Target, the ParE toxin of a Verrucomicrobiales type II toxin-antitoxin system (parDE): MAFEVITHPEVLEELDEAMTYLQGRSLWSAERLLGEYDSHIAKITASPSGYHFVYREYRRINLKRFSYHVIYRVRDTSIYVIALAHDKRHPDYWKHHIQDEEQG

Starting nanobody (VHH): QVQLVESGGGLVQAGGSLRLSCGASGTTLDGNYVGWYRQASGKQRELVASILMPGGTLYADSVKGRFTISRDNAKNTVYLQMNSLKPEDTAVYYCKAADYRYGPGTPYWGQGTQVTVSS

Co-folded model of the target and the binder:
Amino acid sequence: MAFEVITHPEVLEELDEAMTYLQGRSLWSAERLLGEYDSHIAKITASPSGYHFVYREYRRINLKRFSYHVIYRVRDTSIYVIALAHDKRHPDYWKHHIQDEEQG
Amino acid sequence: QVQLVESGGGLVQAGGSLRLSCGASGTTLDGNYVGWYRQASGKQRELVASILMPGGTLYADSVKGRFTISRDNAKNTVYLQMNSLKPEDTAVYYCKAADYRYGPGTPYWGQGTQVTVSS
């Protein structure tokens, strides 16, 4: 049975921002980032528990060719994609994305 | 069944304009990534313009200021307005749509529409 993937809306905004930034180099670079993001979501789905924890139940996978990483968590048969973060961004910025869960 | 159909291609003189359309059936394009790609004879397919899921737009340097991508959700259609066309814009133009909200995006491609710009 395949895992259900649920993407936090802020991730789509972050992907937009990353691609917009990278098109300053070339549109091809922005397309490569999208492709790497997509392939890394596929890796997470294939091996949900295969990557290191960075905070409580949240895990991190690094993109290969870009200084970005994906933050996610797994519960039951669902994968929650929480952030697409530049490696130099403040490590705690994405915790706003999980504020309701922290309170609940 | 999801299908994308491009239209609006043709023969045009340099300096002219064309508007390409990418219409979808079997899915809605709202919330999808949509990209326009082109492939000139003997060359690799290249991304020309894209409209992102939140609505940001990206353009290749070679078309910036001349091409405009837009989305009309009521018609379930994405457009590429091409102005100030040059002979080097001659290619088959394809649209691609994918939804990245729920996991890896399965891409759908149109069959392509020919654009020929004469000098």

The site was mostly helical. The binder's CDR2 lay along target L12 to L27, around the acidic target D16, while CDR3 reached target T7, D38, I41 and A42. CDR1 met target L34, and the framework covered target L27 and E31. Numbering is sequential along each chain and follows no antibody scheme. All structures and outcomes here are predictions, unsupported by affinity measurements. Each round modified the best design so far, called the reference.

In round 1, P54->V in CDR2 was predicted to be beneficial and gave a new reference. Valine kept proline's packing on target L12, E13 and D16 and added a backbone hydrogen bond to D16. The backbones of binder M53 and G55 also bonded to that aspartate. Proline lacks an amide hydrogen, so replacing it probably helped the loop cradle the carboxylate.

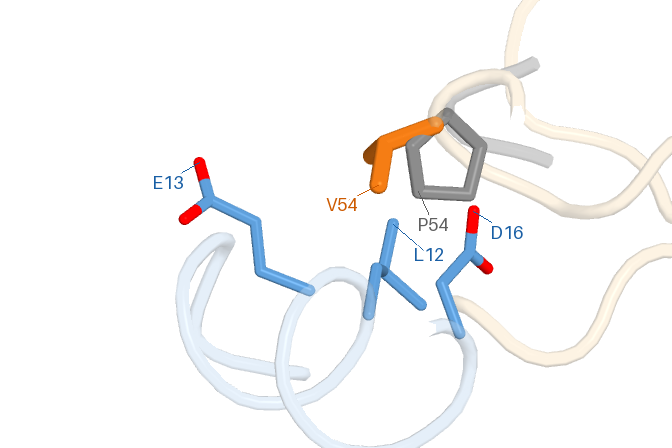
P54->V beside target L12, E13 and D16, with the old side chain gray, the new one orange and target residues blue. Dashes in these pictures mark polar contacts in a single prediction; the text counts only contacts that most of the models share.

Round 2, G56->S, was predicted to be neutral and was not kept. Serine added packing and a side-chain hydrogen bond to target D16, but binder T57 lost its backbone bond to target Q23, possibly offsetting the gain.

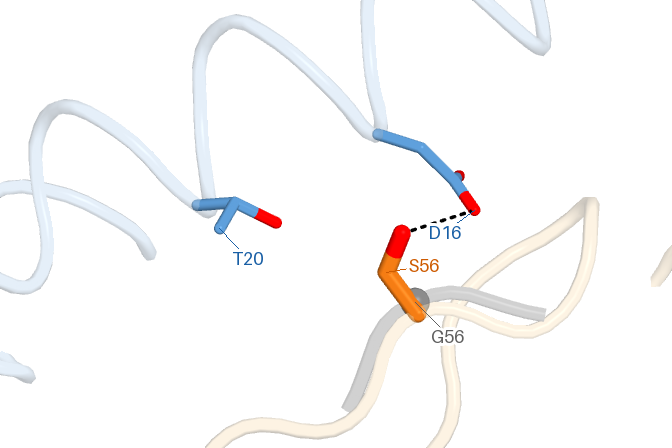
G56->S with target D16 and T20.

P104->N in CDR3 left the modelled interface about as good in round 3, and proline stayed. Packing shifted from target I41 and A42 to V5. Backbone bonds to target T7 and D38 disappeared, while binder Y100 gained a perhaps compensating hydrogen bond to target D38.

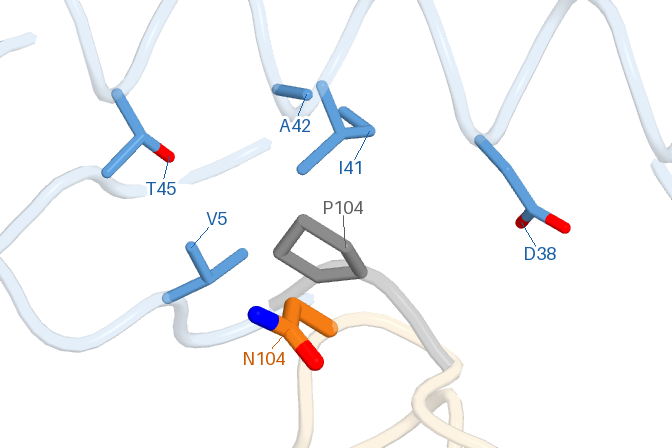
P104->N with target V5, I41 and A42.

The round 4 replacement, L58->T, was predicted to be neutral and was set aside. The shorter threonine still met target Q23 and L27 but no longer M19, suggesting that this last contact was dispensable.

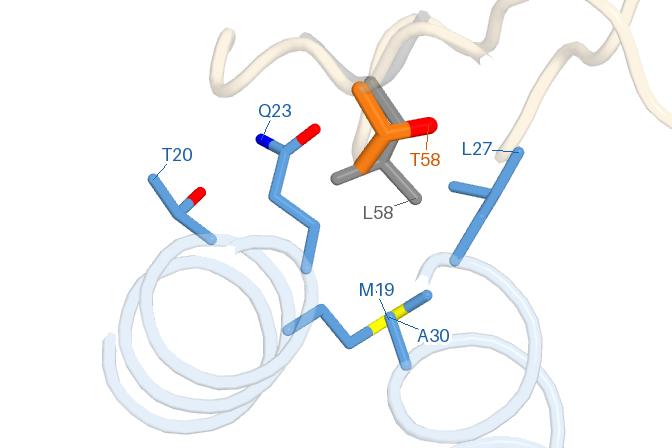
L58->T with target M19, Q23 and L27.

Round 5 combined L58->N/Y59->L/G103->F/P104->H, and the modelled interface deteriorated sharply. Binder N58 packed only against target Q23, and position 59 lost its backbone bond to that residue. In CDR3, F103 merely grazed the target, H104 lay against target V5, Y37 and I41, and backbone bonds to target T7 and D38 vanished. With both loops disturbed, no single replacement could be blamed.

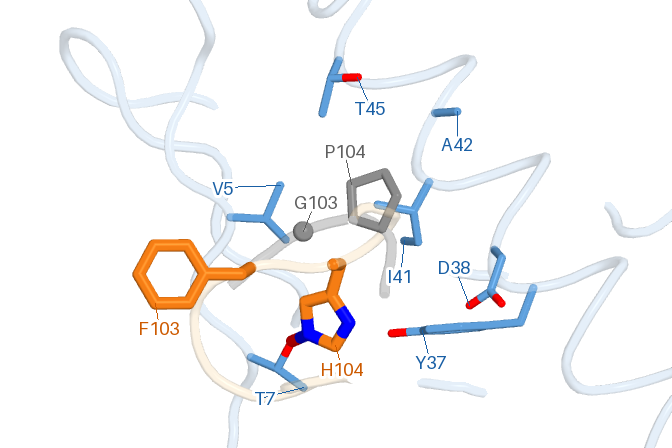
P104->H and G103->F with target V5, Y37, I41 and A42.

Y100->V, in round 6, was predicted to be neutral, leaving the reference unchanged. Valine traded tyrosine's packing on target L34 and D38 for target Y37, and binder K96 gained a salt bridge to target E31. The aromatic ring appeared nonessential.

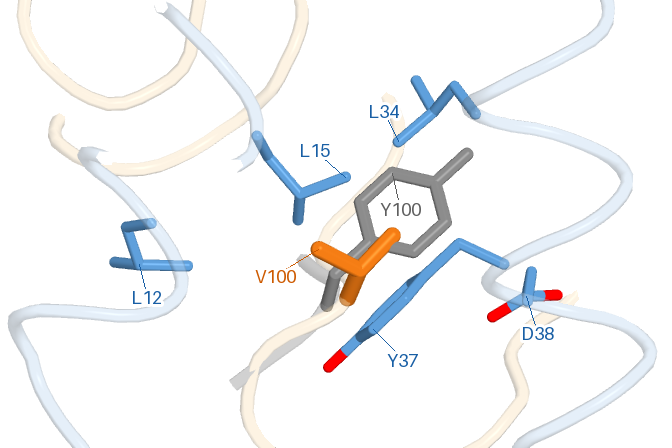
Y100->V with target L34, Y37 and D38.

With G31->N/M53->F/G56->S/G105->A in round 7, the modelled interface improved, and all four replacements entered the reference. Binder F53 retained methionine's contacts with target L12 and L15 and also reached L34, a leucine patch well suited to a nonpolar ring. Binder N31 packed against target L12, S56 added a hydrogen bond to target D16, and A105 kept the backbone bond to target D38. Binder Y33 also bonded to target E31. Since S56 alone had been neutral, the gain probably needed at least one other replacement.

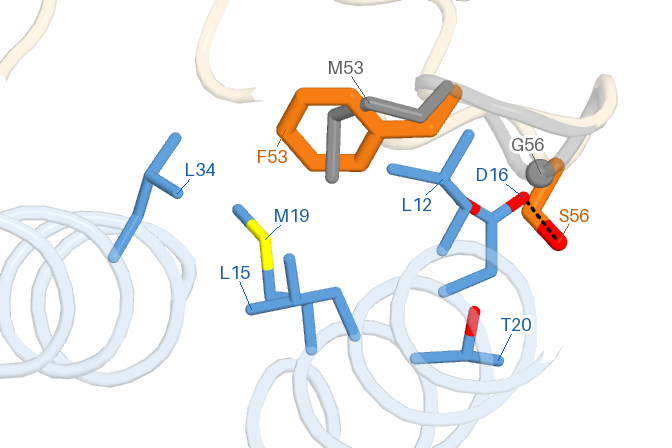
M53->F and G56->S with target L12, L15, D16 and L34.

Round 8 tried N32->Y in CDR1, which was predicted to be neutral and was not adopted. Neither side chain made a lasting contact with the target.

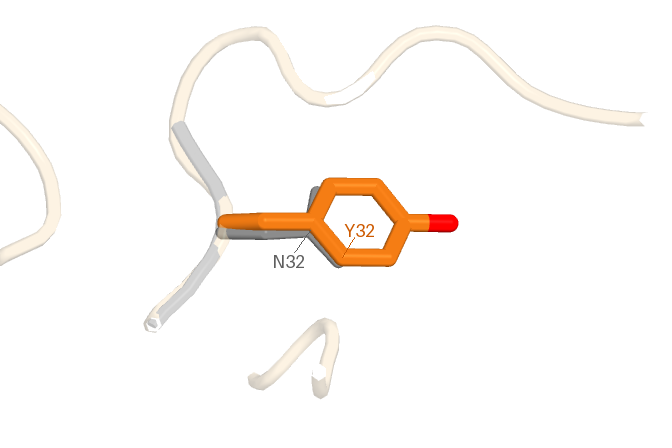
N32->Y, with no target residue near enough to draw.

In round 9, N31->Y/F53->Y/Y100->F/A105->H was predicted to be strongly deleterious. Binder Y31 left target L12, Y53 lost target L15 and L34, and backbone bonds from binder positions 55 and 105 disappeared. Tyrosine's hydroxyl may have been unwelcome in the leucine patch, though its effect was not isolated.

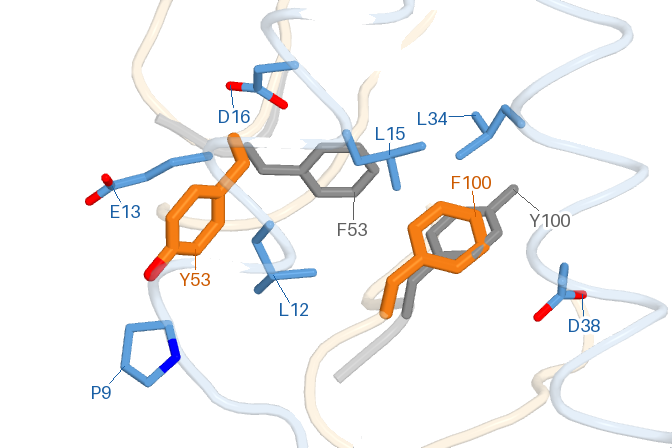
F53->Y and Y100->F with target L12, L15, L34 and D38.

After G55->Y in round 10, the modelled interface deteriorated. The backbone bond to target D16 survived and binder S56 gained a bond to target T20, so the contacts did not explain the result. The turn may favor a backbone shape that glycine adopts more easily.

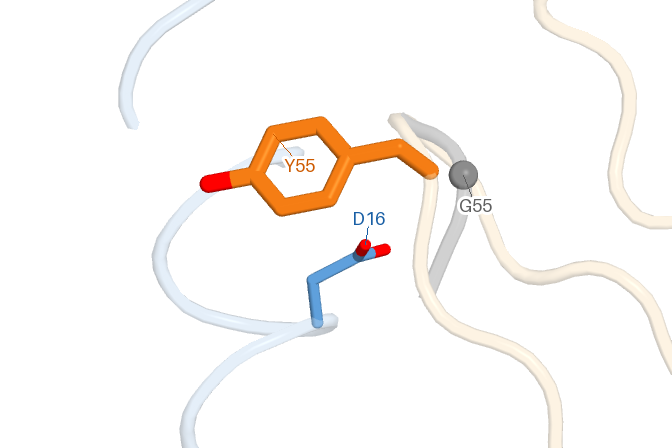
G55->Y with target D16.

N31->L made no appreciable difference to the prediction in round 11, so asparagine remained. Both residues packed against target L12, and greater hydrophobicity brought no evident advantage.

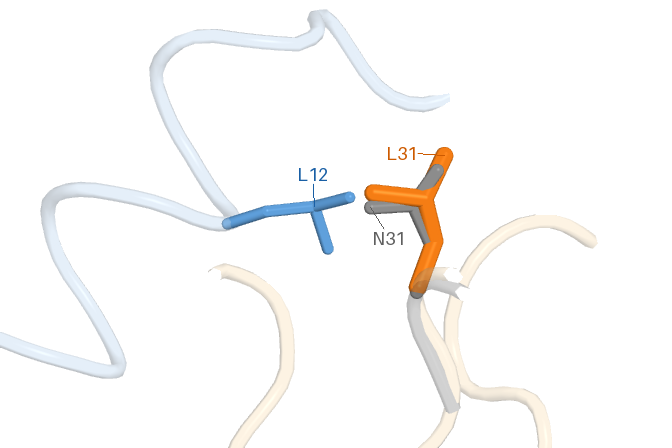
N31->L with target L12.

Round 12 introduced N31->D/L52->H/Y59->F/A105->L, and the modelled interface deteriorated greatly. Binder D31 only brushed target L12, H52 lost leucine's packing on target D16, and F59 lacked the backbone bond to target Q23. Binder L105 exchanged its position's backbone bond to target D38 for packing on D38 and I41, which apparently could not cover the combined losses.

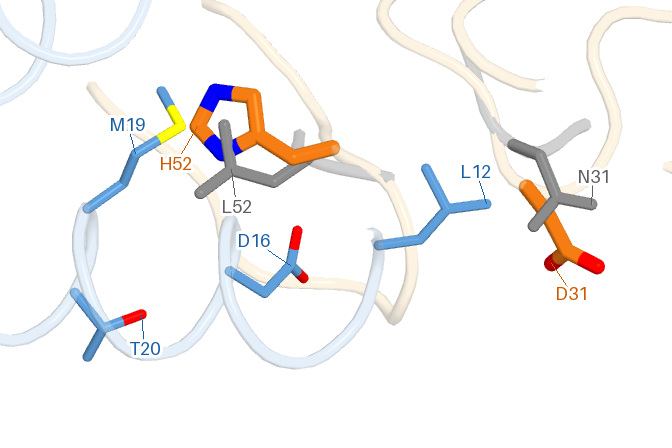
L52->H and N31->D with target L12, D16 and M19.

Y33->R/G55->Y/S56->E/Y100->D, in round 13, was predicted to be highly deleterious. The binder could not be placed reliably, so its contacts could not be read. New carboxylates at positions formerly facing target D16 and D38 may have been repelled, and G55->Y had already been unfavorable alone.

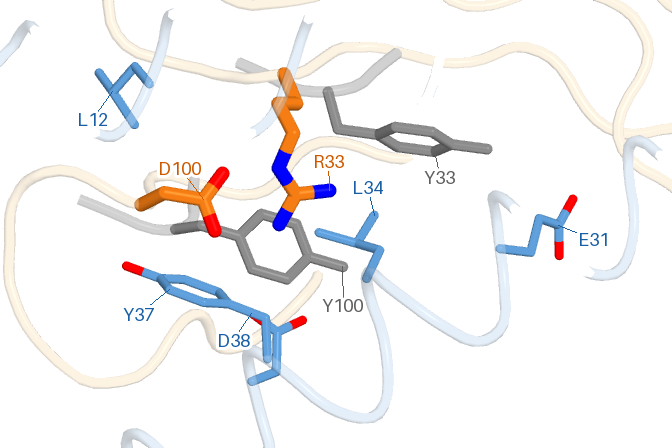
Y100->D and Y33->R with target E31, L34 and D38.

For L58->F in round 14, the predicted effect was deleterious. The ring kept target Q23 and L27 but lost M19, and neighboring binder Y59 lost its backbone bond to target Q23. Threonine had given up target M19 without penalty, so disruption of that bond by the larger side chain was the likelier cause.

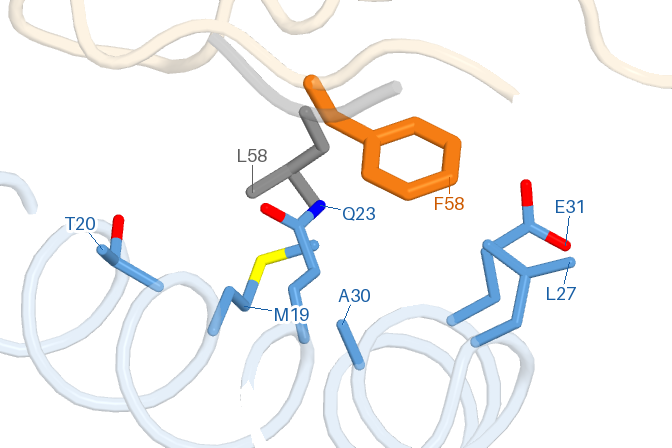
L58->F with target M19, Q23 and L27.

Round 15 placed F53->Y/V54->L/L58->V/Y59->H in CDR2, and the modelled interface deteriorated severely. Binder Y53 again missed target L15 and L34, L54 lost target L12, and V58 lost target M19. Backbone bonds from binder G55 and S56 to target D16, and from position 59 to target Q23, also went. The loop seemed to have loosened along its length.

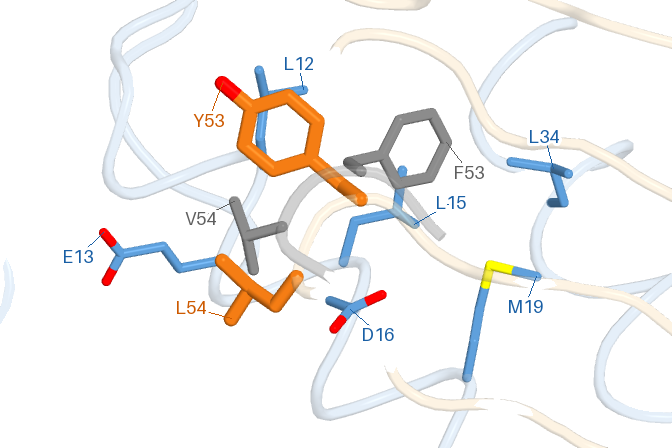
F53->Y and V54->L with target L12, L15, D16 and L34.

In round 16, N31->S was predicted to be neutral and was not retained. Serine scarcely reached target L12, implying that asparagine's packing there contributed little.

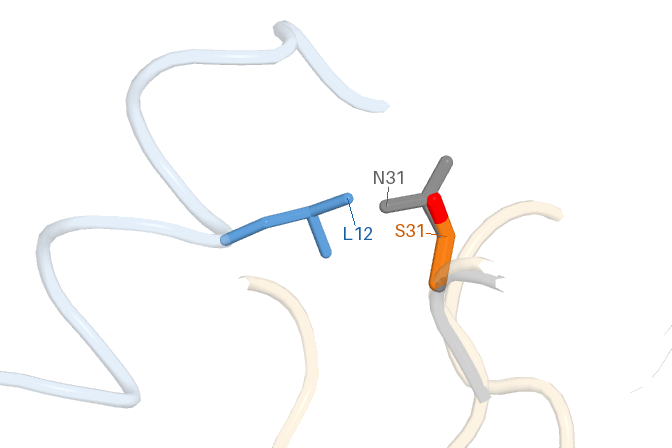
N31->S with target L12.

With Y33->F in round 17, the modelled interface held level and the reference stood. Removing the hydroxyl cost the hydrogen bond and packing with target E31, but the ring stayed on target L34, and binder L58 gained target T20. That hydrogen bond appeared optional.

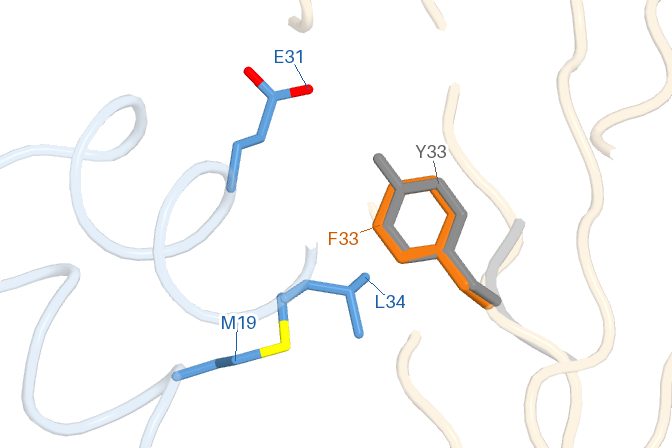
Y33->F with target M19, E31 and L34.

Round 18, Y100->R, was predicted to be neutral and was not carried forward. Arginine replaced packing on target L34 and D38 with a salt bridge to D38. CDR3 gained contacts with target E4 and V5, but the binder lost hydrogen bonds to target T7 and E31, so gains and losses may have cancelled.

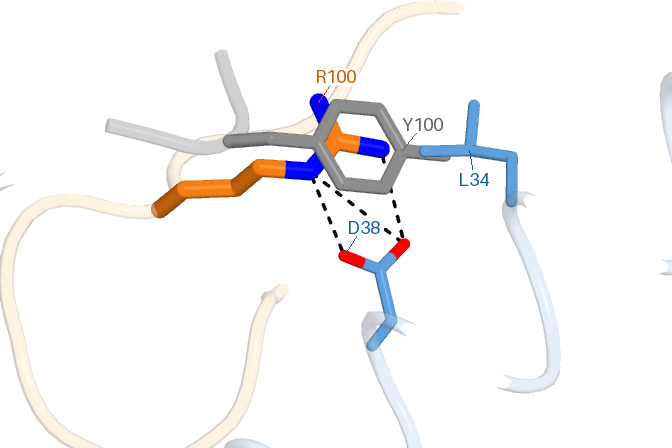
Y100->R with target L34 and D38.

The best design was the round 7 reference, carrying G31->N/M53->F/P54->V/G56->S/G105->A. It was predicted to be far better than the start, and its interface was modelled with confidence.

Final sequence: QVQLVESGGGLVQAGGSLRLSCGASGTTLDNNYVGWYRQASGKQRELVASILFVGSTLYADSVKGRFTISRDNAKNTVYLQMNSLKPEDTAVYYCKAADYRYGPATPYWGQGTQVTVSS

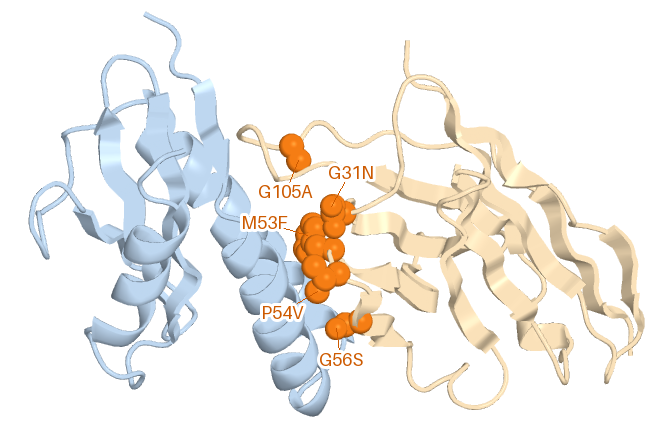
The final complex, with the target pale blue, the binder pale orange and side chains changed from the start as orange spheres.

Overall, the predictions favored a CDR2 whose backbone at positions 53 to 56 surrounded target D16, with valine rather than proline at 54, glycine at 55, and serine or glycine at 56. In the best design, nonpolar binder F53 covered target L12, L15 and L34, and binder L52 lay on target D16 and M19. Leucine or threonine at binder 58 preserved the backbone bond from Y59 to target Q23, and every variant seen to lose that bond fared worse. CDR3 held target T7, D38 and I41, yet tolerated single replacements at binder 100 and 104, as did CDR1 at 31 to 33.

The predictions disfavored aromatic bulk at binder 55 and 58. On the weaker evidence of combined replacements, they also argued against tyrosine at binder 53, replacing binder Y59, and placing acidic side chains opposite target D16 and D38.